Q: The target is the FKBP-type PPIase domain of mouse inactive peptidyl-prolyl cis-trans isomerase FKBP6.

Target sequence: DASVLVKYSGYLEHMDKPFDSNCFRKTPRLMKLGEDITLWGMELGLLSMRKGELARFLFKPAYAYGTLGCPPLIPPNATVLFEIELIDFL

Starting minibinder: NLENFDFSSLSKEQKKSVEKFLEKYKNEIKDIFISPSPGGFFFQLELKDRLIDFFVDMKANIKILKQ

Predicted starting complex, target first:
Amino acid sequence: DASVLVKYSGYLEHMDKPFDSNCFRKTPRLMKLGEDITLWGMELGLLSMRKGELARFLFKPAYAYGTLGCPPLIPPNATVLFEIELIDFL
Amino acid sequence: NLENFDFSSLSKEQKKSVEKFLEKYKNEIKDIFISPSPGGFFFQLELKDRLIDFFVDMKANIKILKQ
Repeated sequence: DASVLVKYSGYLEHMDKPFDSNCFRKTPRLMKLGEDITLWGMELGLLSMRKGELARFLFKPAYAYGTLGCPPLIPPNATVLFEIELIDFL
Repeated sequence: NLENFDFSSLSKEQKKSVEKFLEKYKNEIKDIFISPSPGGFFFQLELKDRLIDFFVDMKANIKILKQ
């Protein structure tokens, strides 16, 4: 039940503009691991990271938005790239 | 003050449901953050003195996550 503060940007493969990002917002996203709605890949990635770390992950659909995607932003069966910065543990 | 926020990523049903939910906070809303998530959209609603996290699923149901 750890809470983390996260900045991230998510991209469809081969796209330069993110479909989702909180990097320019004044507050990082506060996420409660295991309880909040987030990508499975995001949870696993964050558990592998240290405070202050910036990492890039390629999430196959099973670890991301799945067979349904999130239309119209993310198509079915999309592999996505996430750049994640773990700001702090709470 | 809902007119200032872009809900174009949402379906018509999701938008209707979200706007109805947000009506009770009109004139208190400073910012809205929307993030796609599996099965719907995550929202962080910034009010004058607090944050509310909620989720709208693909059937346009709203679940309050934190307030």

All structures and binding effects here are computed predictions, not experimental measurements.

Q: What does the first step, phenylalanine in place of the binder's Met58, do?

A: It is predicted to strengthen binding greatly. From its loop, methionine touches the target's Cys70, while phenylalanine reaches both Cys70 and Pro71. Elsewhere, the binder's Ser35 gains a hydrogen bond to the target's Arg29. A broad, rigid ring probably covers this nonpolar target loop better than a thin, flexible chain. This design becomes the reference, on which further mutations are made.

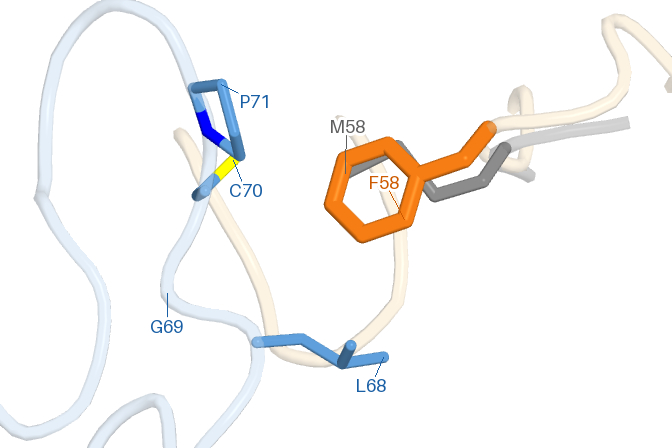
Phenylalanine (orange, new) in place of Met58 (gray, old), with the target's Leu68, Gly69, Cys70 and Pro71 in blue. Each close-up shows one of several predicted models, with close polar atoms joined by dashes; the discussion ignores those that don't recur across predictions.

Q: What about arginine in place of Gln44, on the binder's second strand?

A: The variant is far less likely to bind, by the model. Glutamine has no consistent contact with the target, and the arginine variant cannot be placed reliably, so there are no new contacts to interpret. Repulsion from the target's nearby Arg29 is only a possibility. Gln44 stays.

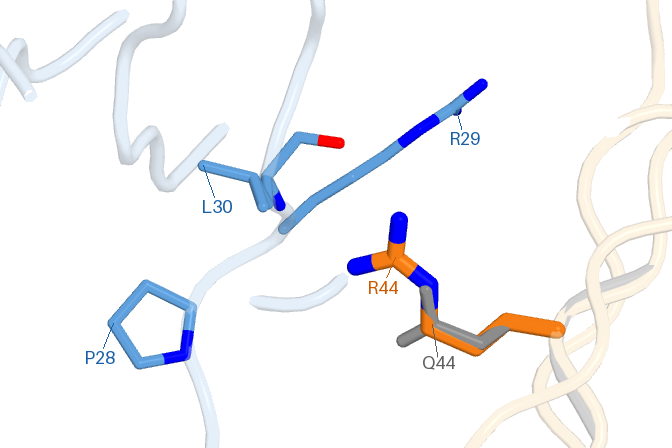
Arginine in place of Gln44, laid onto the earlier design's pose, with the target's Pro28, Arg29 and Leu30.

Q: And glutamate in place of the binder's Ser37?

A: Predicted binding is about the same. Serine, in the loop after the first strand, only grazes the target's Ile37, Tyr65 and Cys70. Glutamate forms a salt bridge with the target's Arg29 and rests against its Ile37 and Thr38, but the binder's Ser35 loses its hydrogen bond to that arginine. The gain and loss may cancel, and the reference is unchanged.

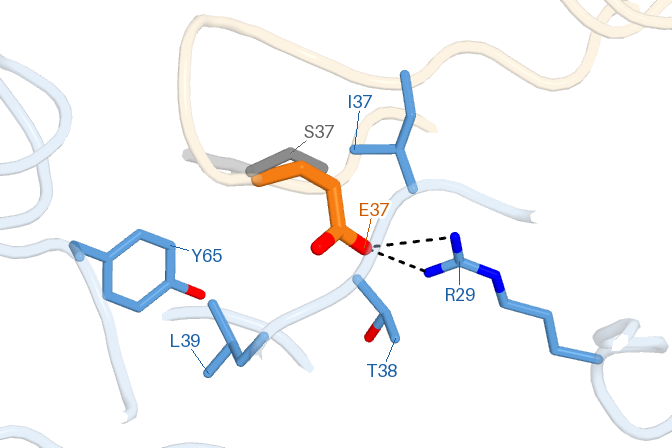
Glutamate in place of Ser37, with the target's Arg29, Ile37, Thr38, Leu39 and Tyr65.

Q: How does tyrosine in place of the binder's Phe41 fare?

A: By the model, it is about as likely to bind as the reference. Phenylalanine, on the second strand, lies against the target's Cys70. Tyrosine keeps that contact, adds Leu73 and hydrogen bonds to the backbone of Cys70 and Pro71. Those bonds may only repay the cost of taking the hydroxyl out of water. Phe41 is retained.

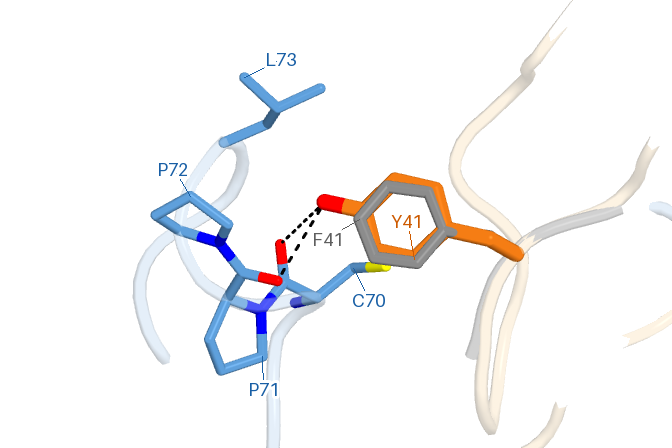
Tyrosine in place of Phe41, beside the target's Cys70, Pro71, Pro72 and Leu73.

Q: What happens with lysine in place of the binder's Ser37?

A: There is no clear change in predicted binding. Lysine leans on the target's Ile37 and Thr38, making fuller contact than serine. The binder's Phe41 and Gln44 pick up the target's Leu73 and Arg29, respectively, and its Lys66 pairs with the target's Asp36. Meanwhile, the binder's Ser35 and Phe42 let go of Arg29, and its Pro36 leaves the target's Ile74. This looks like an even exchange, and it is not kept.

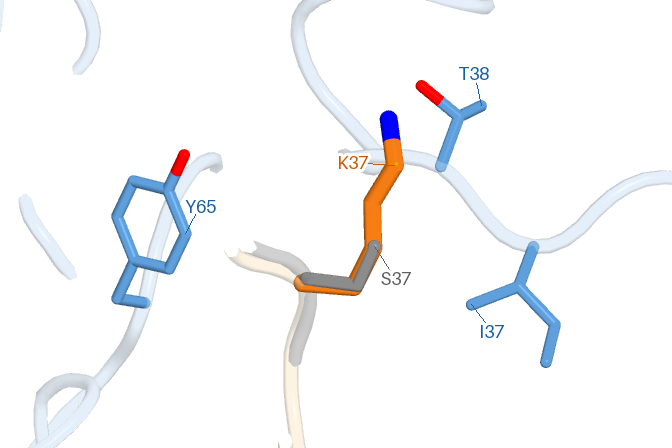
Lysine in place of Ser37, with the target's Ile37, Thr38 and Tyr65.

Q: And valine in place of that same serine?

A: Binding is predicted to stay much as it is. Valine makes a nonpolar contact with the target's Ile37, which serine only brushes. The salt bridge from the binder's Lys66 to the target's Asp36 appears again, and the binder's Ser35 again loses the target's Arg29. A little more nonpolar surface seems insufficient here, so serine remains.

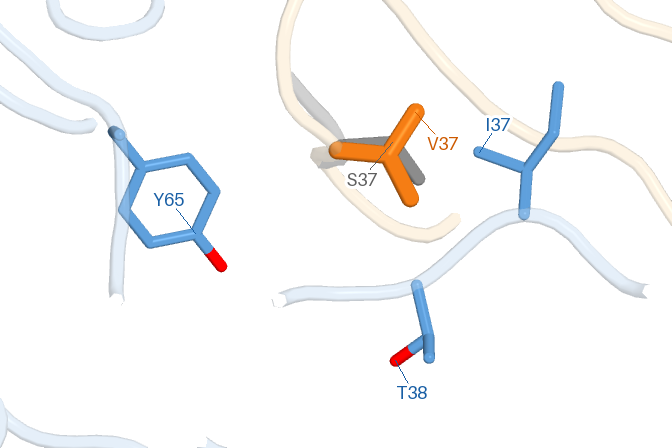
Valine in place of Ser37, near the target's Ile37, Thr38 and Tyr65.

Q: What does valine in place of the binder's Phe58 do?

A: This mutation is predicted to weaken binding sharply. The ring's contacts with the target's Cys70 and Pro71 disappear, as does the hydrogen bond from the binder's Ser35 to the target's Arg29. Valine is hydrophobic but apparently too short to span the gap. The reference keeps Phe58.

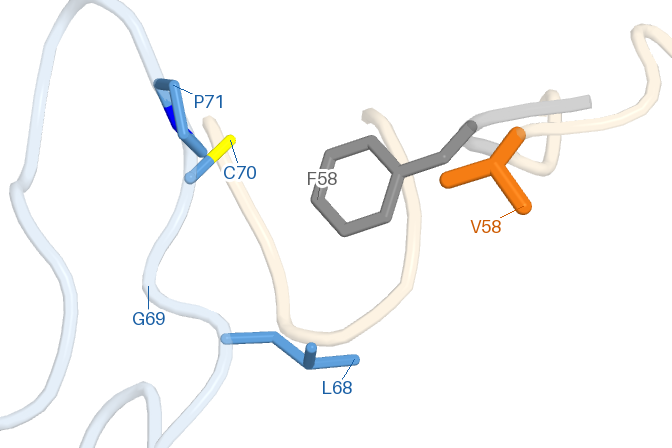
Valine in place of Phe58, with the target's Leu68, Gly69, Cys70 and Pro71.

Q: How about tryptophan in place of the binder's Phe42?

A: The model makes this design more likely to bind. Both rings extend from the second strand to lie against the target's Arg29, so the partner is unchanged. The larger, electron-rich indole plausibly offers a better face for arginine's flat, positively charged end. The reference now carries Trp42 along with Phe58.

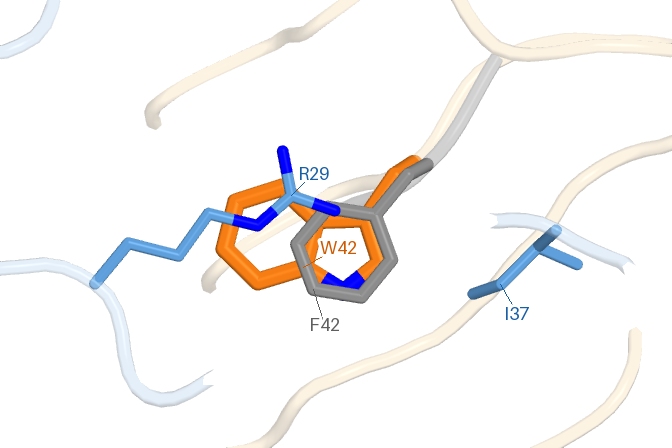
Tryptophan in place of Phe42, with the target's Arg29 and Ile37.

Q: With Trp42 present, what does arginine in place of the binder's Gln44 do?

A: Predicted binding is much weaker. Glutamine just skims the target's Arg25, whereas arginine hydrogen bonds to the backbone of the target's Leu30 and forms a salt bridge with its Asp36. However, the binder's Pro36 loses its backbone hydrogen bond to the target's Tyr65. Arginine's new pairings may come at the expense of the fit elsewhere, though the contacts do not settle the cause. Glutamine is retained.

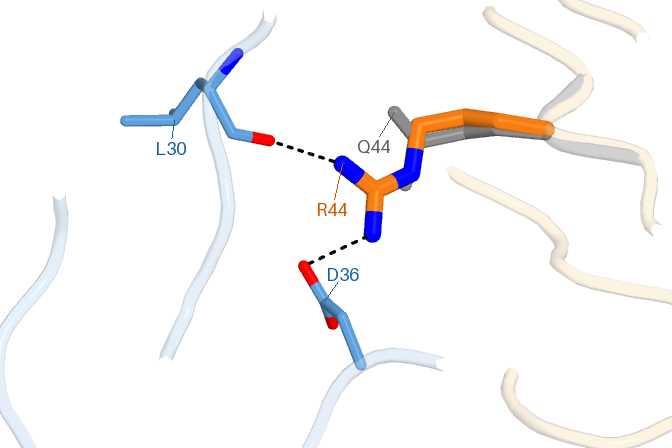
Arginine in place of Gln44, with the old binder laid onto the new pose and the target's Leu30 and Asp36 drawn.

Q: What comes of histidine in place of the binder's Ser9?

A: The likelihood of binding hardly moves, by the model. Serine sits in a loop within grazing distance of the target's Pro71, Pro72 and Leu73, and histidine settles against the latter two. This patch may be too peripheral for extra contact to matter. Ser9 stays.

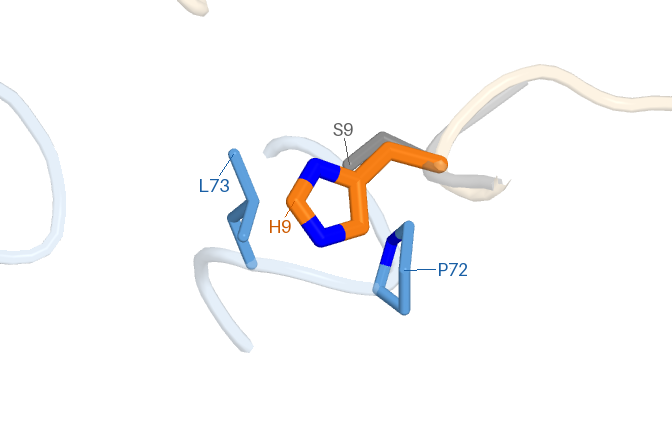
Histidine in place of Ser9, beside the target's Pro72 and Leu73.

Q: And lysine in place of the binder's Pro38?

A: It is predicted neither to strengthen nor to weaken binding appreciably. The loop proline nestles against the target's Ile37, Thr38 and Leu39. Lysine keeps only Ile37 but adds a hydrogen bond between their backbones, while the binder's Pro36 loses its bond to the target's Tyr65. The new bond may offset the losses, and the mutation is not adopted.

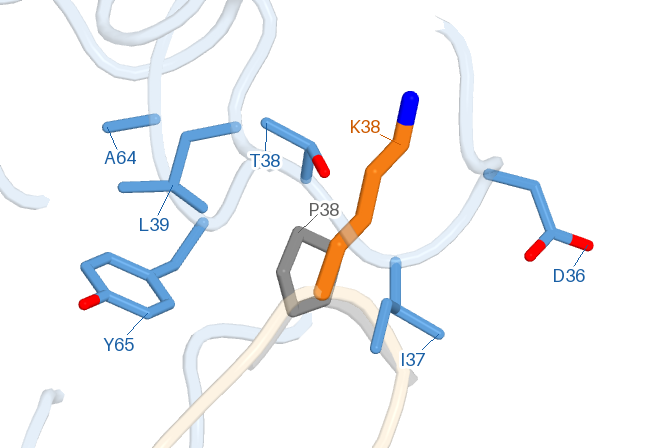
Lysine in place of Pro38, with the target's Asp36, Ile37, Thr38, Leu39, Ala64 and Tyr65.

Q: What is the effect of glutamine in place of the binder's Phe58?

A: The design becomes less likely to bind, by the model. Phenylalanine touches the target's Cys70, but glutamine finds no lasting partner. It is about as long as methionine, which does reach Cys70, so this position seems to need nonpolar character as well as length. Phe58 remains.

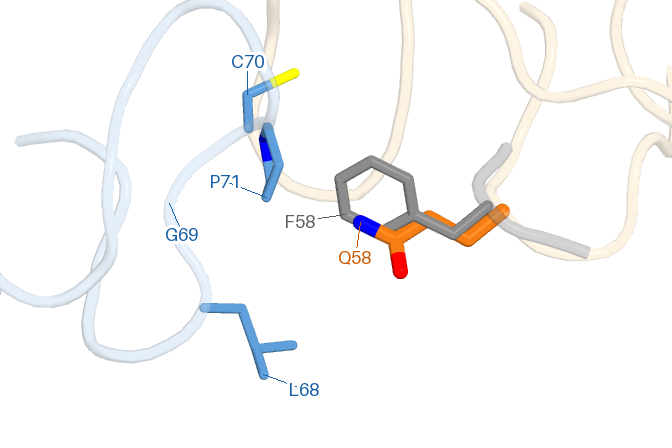
Glutamine in place of Phe58, with the target's Leu68, Gly69, Cys70 and Pro71.

Q: What about methionine in place of Ile34, on the binder's first strand?

A: Predicted binding is essentially unchanged. Either residue has only marginal contact with the target's Asp20. Elsewhere, the binder's Ser9 gains the target's Pro72, and its Pro36 loses the backbone bond to the target's Tyr65. This side chain probably contributes little to the interface, and the reference keeps isoleucine.

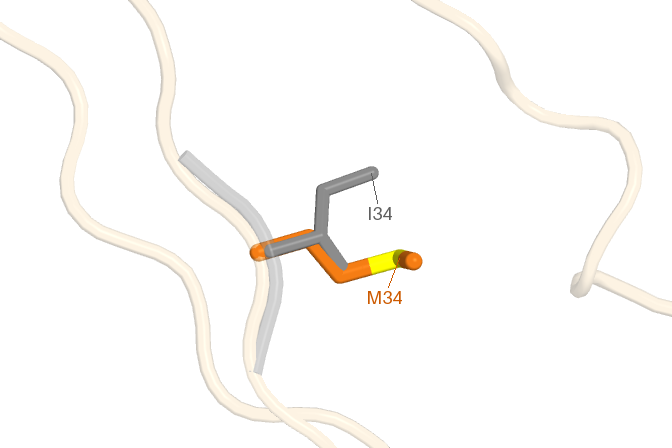
Methionine in place of Ile34, with no target residue close enough to be drawn.

Q: And leucine in place of its neighbor, Phe33?

A: That is predicted to weaken binding. The phenyl ring spreads across the target's Ser21, Asn22 and Arg25, while leucine holds only Arg25. Although these partners are polar, a flat aromatic face appears to cover them better than a smaller, branched side chain. Phe33 is kept.

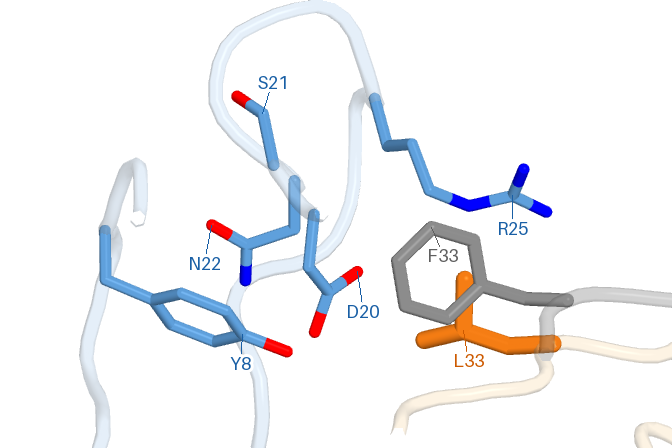
Leucine in place of Phe33, with the target's Tyr8, Asp20, Ser21, Asn22 and Arg25.

Q: On the reference containing Trp42, how does glutamate in place of the binder's Ser37 fare?

A: Here it is predicted to strengthen binding. Serine's faint contacts give way to a salt bridge with the target's Arg29 and contact with its Ile37. The binder's Lys66 also pairs with the target's Asp36, while its Ser35 loses the bond to Arg29.

The same mutation is neutral alongside Phe42, so the benefit seems to depend on tryptophan, which may hold Arg29 where the carboxylate can meet it well. The Lys66 pairing is unlikely to be the whole reason, since it also appears in the neutral lysine and valine variants. Glu37 joins the reference.

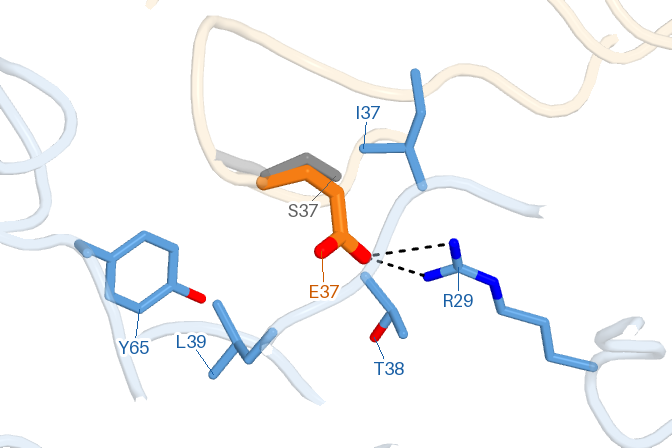
Glutamate in place of Ser37, shown with the target's Arg29, Ile37, Thr38, Leu39 and Tyr65.

Q: What does tyrosine in place of the binder's Asp6 do?

A: By the model, binding becomes far less likely. Aspartate, in a loop near the start of the chain, has no regular target partner. Tyrosine hydrogen bonds to the backbone of the target's Phe19 and touches its Leu73. The binder's Phe5 and Ser9 gain the target's Leu73 and Pro72, respectively, while its Gln44 loses a hydrogen bond to the target's Arg25. These contacts do not readily explain so large a drop. Asp6 stays.

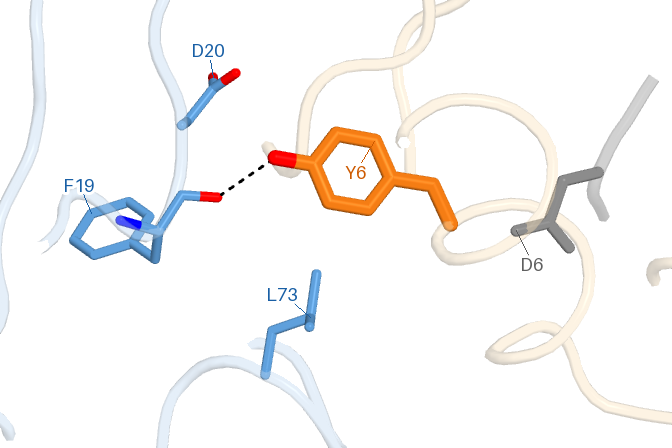
Tyrosine in place of Asp6, with the old binder laid onto the new pose and the target's Phe19, Asp20 and Leu73 drawn.

Q: How about aspartate in place of the binder's Glu3?

A: The model sees no real difference in binding. Neither residue engages the target from this loop, and the charge is conserved, so little change would be expected. The reference keeps Glu3.

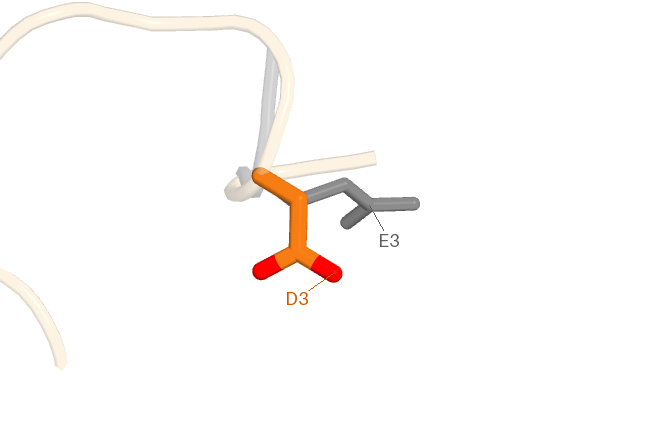
Aspartate in place of Glu3, with no target residue near enough to be drawn.

Q: And aspartate in place of the binder's Glu37?

A: A large weakening of binding is predicted. Aspartate keeps both the salt bridge to the target's Arg29 and the contact with its Ile37. Nearby, the binder's Pro38 takes over contact with the target's Tyr65 from the binder's Pro36, and its Lys66 gains a hydrogen bond to the backbone of the target's Leu30.

Shortness alone cannot be the problem, since serine and valine are tolerated in earlier steps. Reaching Arg29 with a shorter acid may pull the loop out of position, though that is an inference. Glu37 remains.

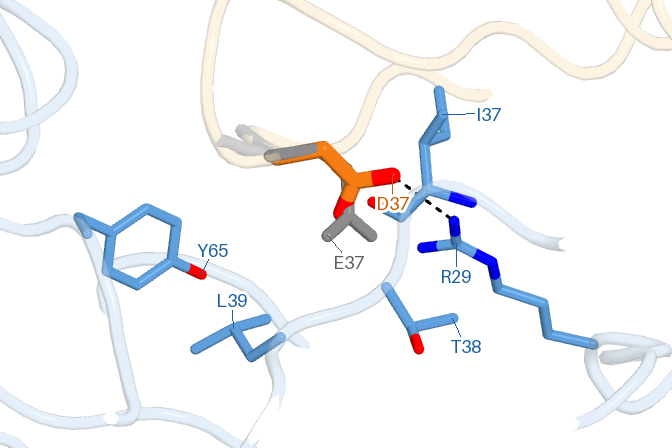
Aspartate in place of Glu37, with the target's Arg29, Ile37, Thr38, Leu39 and Tyr65.

Q: What happens with glutamate in place of the binder's Phe55?

A: This variant is less likely to bind, by the model. From the third strand, phenylalanine covers the target's Ile37, whereas glutamate makes no sustained contact. The binder's Glu37 also loses that isoleucine, although its Pro38 gains the target's Tyr65. A charged group is probably a poor substitute for a ring against this hydrophobic side chain. Phe55 is retained.

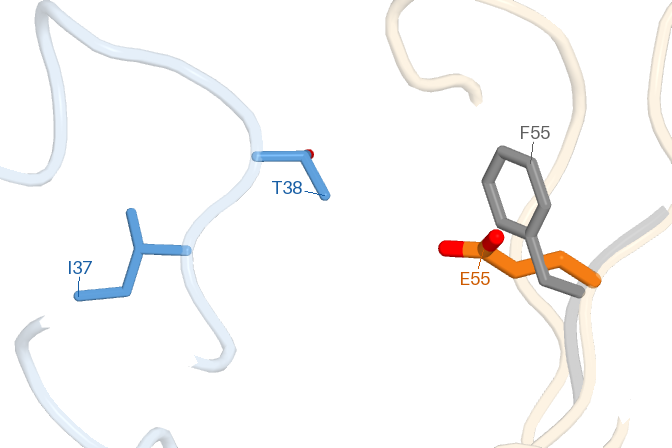
Glutamate in place of Phe55, with the target's Ile37 and Thr38.

Q: Which design comes out best overall?

A: The one carrying Glu37, Trp42 and Phe58. By the model, it is far more likely to bind than the starting design, and its interface is predicted with confidence.

Final sequence: NLENFDFSSLSKEQKKSVEKFLEKYKNEIKDIFISPEPGGFWFQLELKDRLIDFFVDFKANIKILKQ

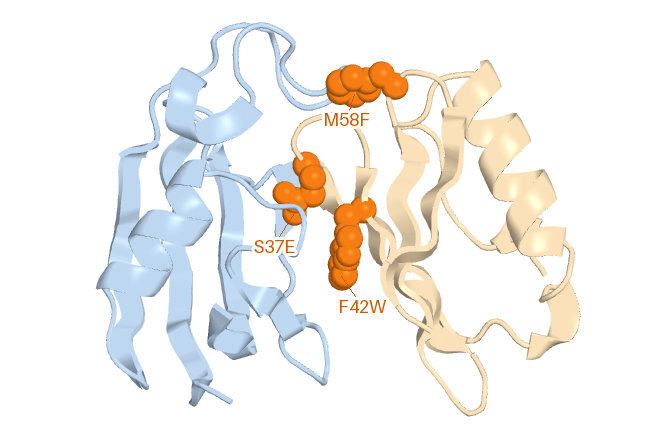
The whole final complex, with the target in pale blue, the binder in pale orange and the side chains that differ from the start as orange spheres.

Q: What does this target want from a binder?

A: The predictions favor aromatic side chains at several separate patches. The binder's Phe58 covers the target's Leu68, Cys70 and Pro71, with Phe41 also meeting Cys70. Its Phe55 covers the target's Ile37, and its Phe33 lies across the target's Ser21, Asn22 and Arg25. At the target's Arg29, they favor tryptophan at binder position 42 together with glutamate at 37.

Between these patches, the binder's Ser35 hydrogen bonds to the target's Tyr8 and Asp20. Its Pro36 sits among the target's Phe19, Asp20, Tyr65, Cys70 and Leu73, with a backbone bond to Tyr65. Neither is varied, so their importance is inferred from contacts alone. The binder's Gln44 and Lys66 add polar links to the target's Arg25 and Asp36, respectively, and the mutations tried at binder positions 3, 9, 34, 38 and 41 make little predicted difference.

The predictions disfavor valine or glutamine at binder position 58, leucine at 33, glutamate at 55, aspartate at 37, arginine at 44 and tyrosine at 6. They favor side chains with the size and chemistry to suit their patch, and extra hydrogen bonds or salt bridges alone do not ensure stronger predicted binding.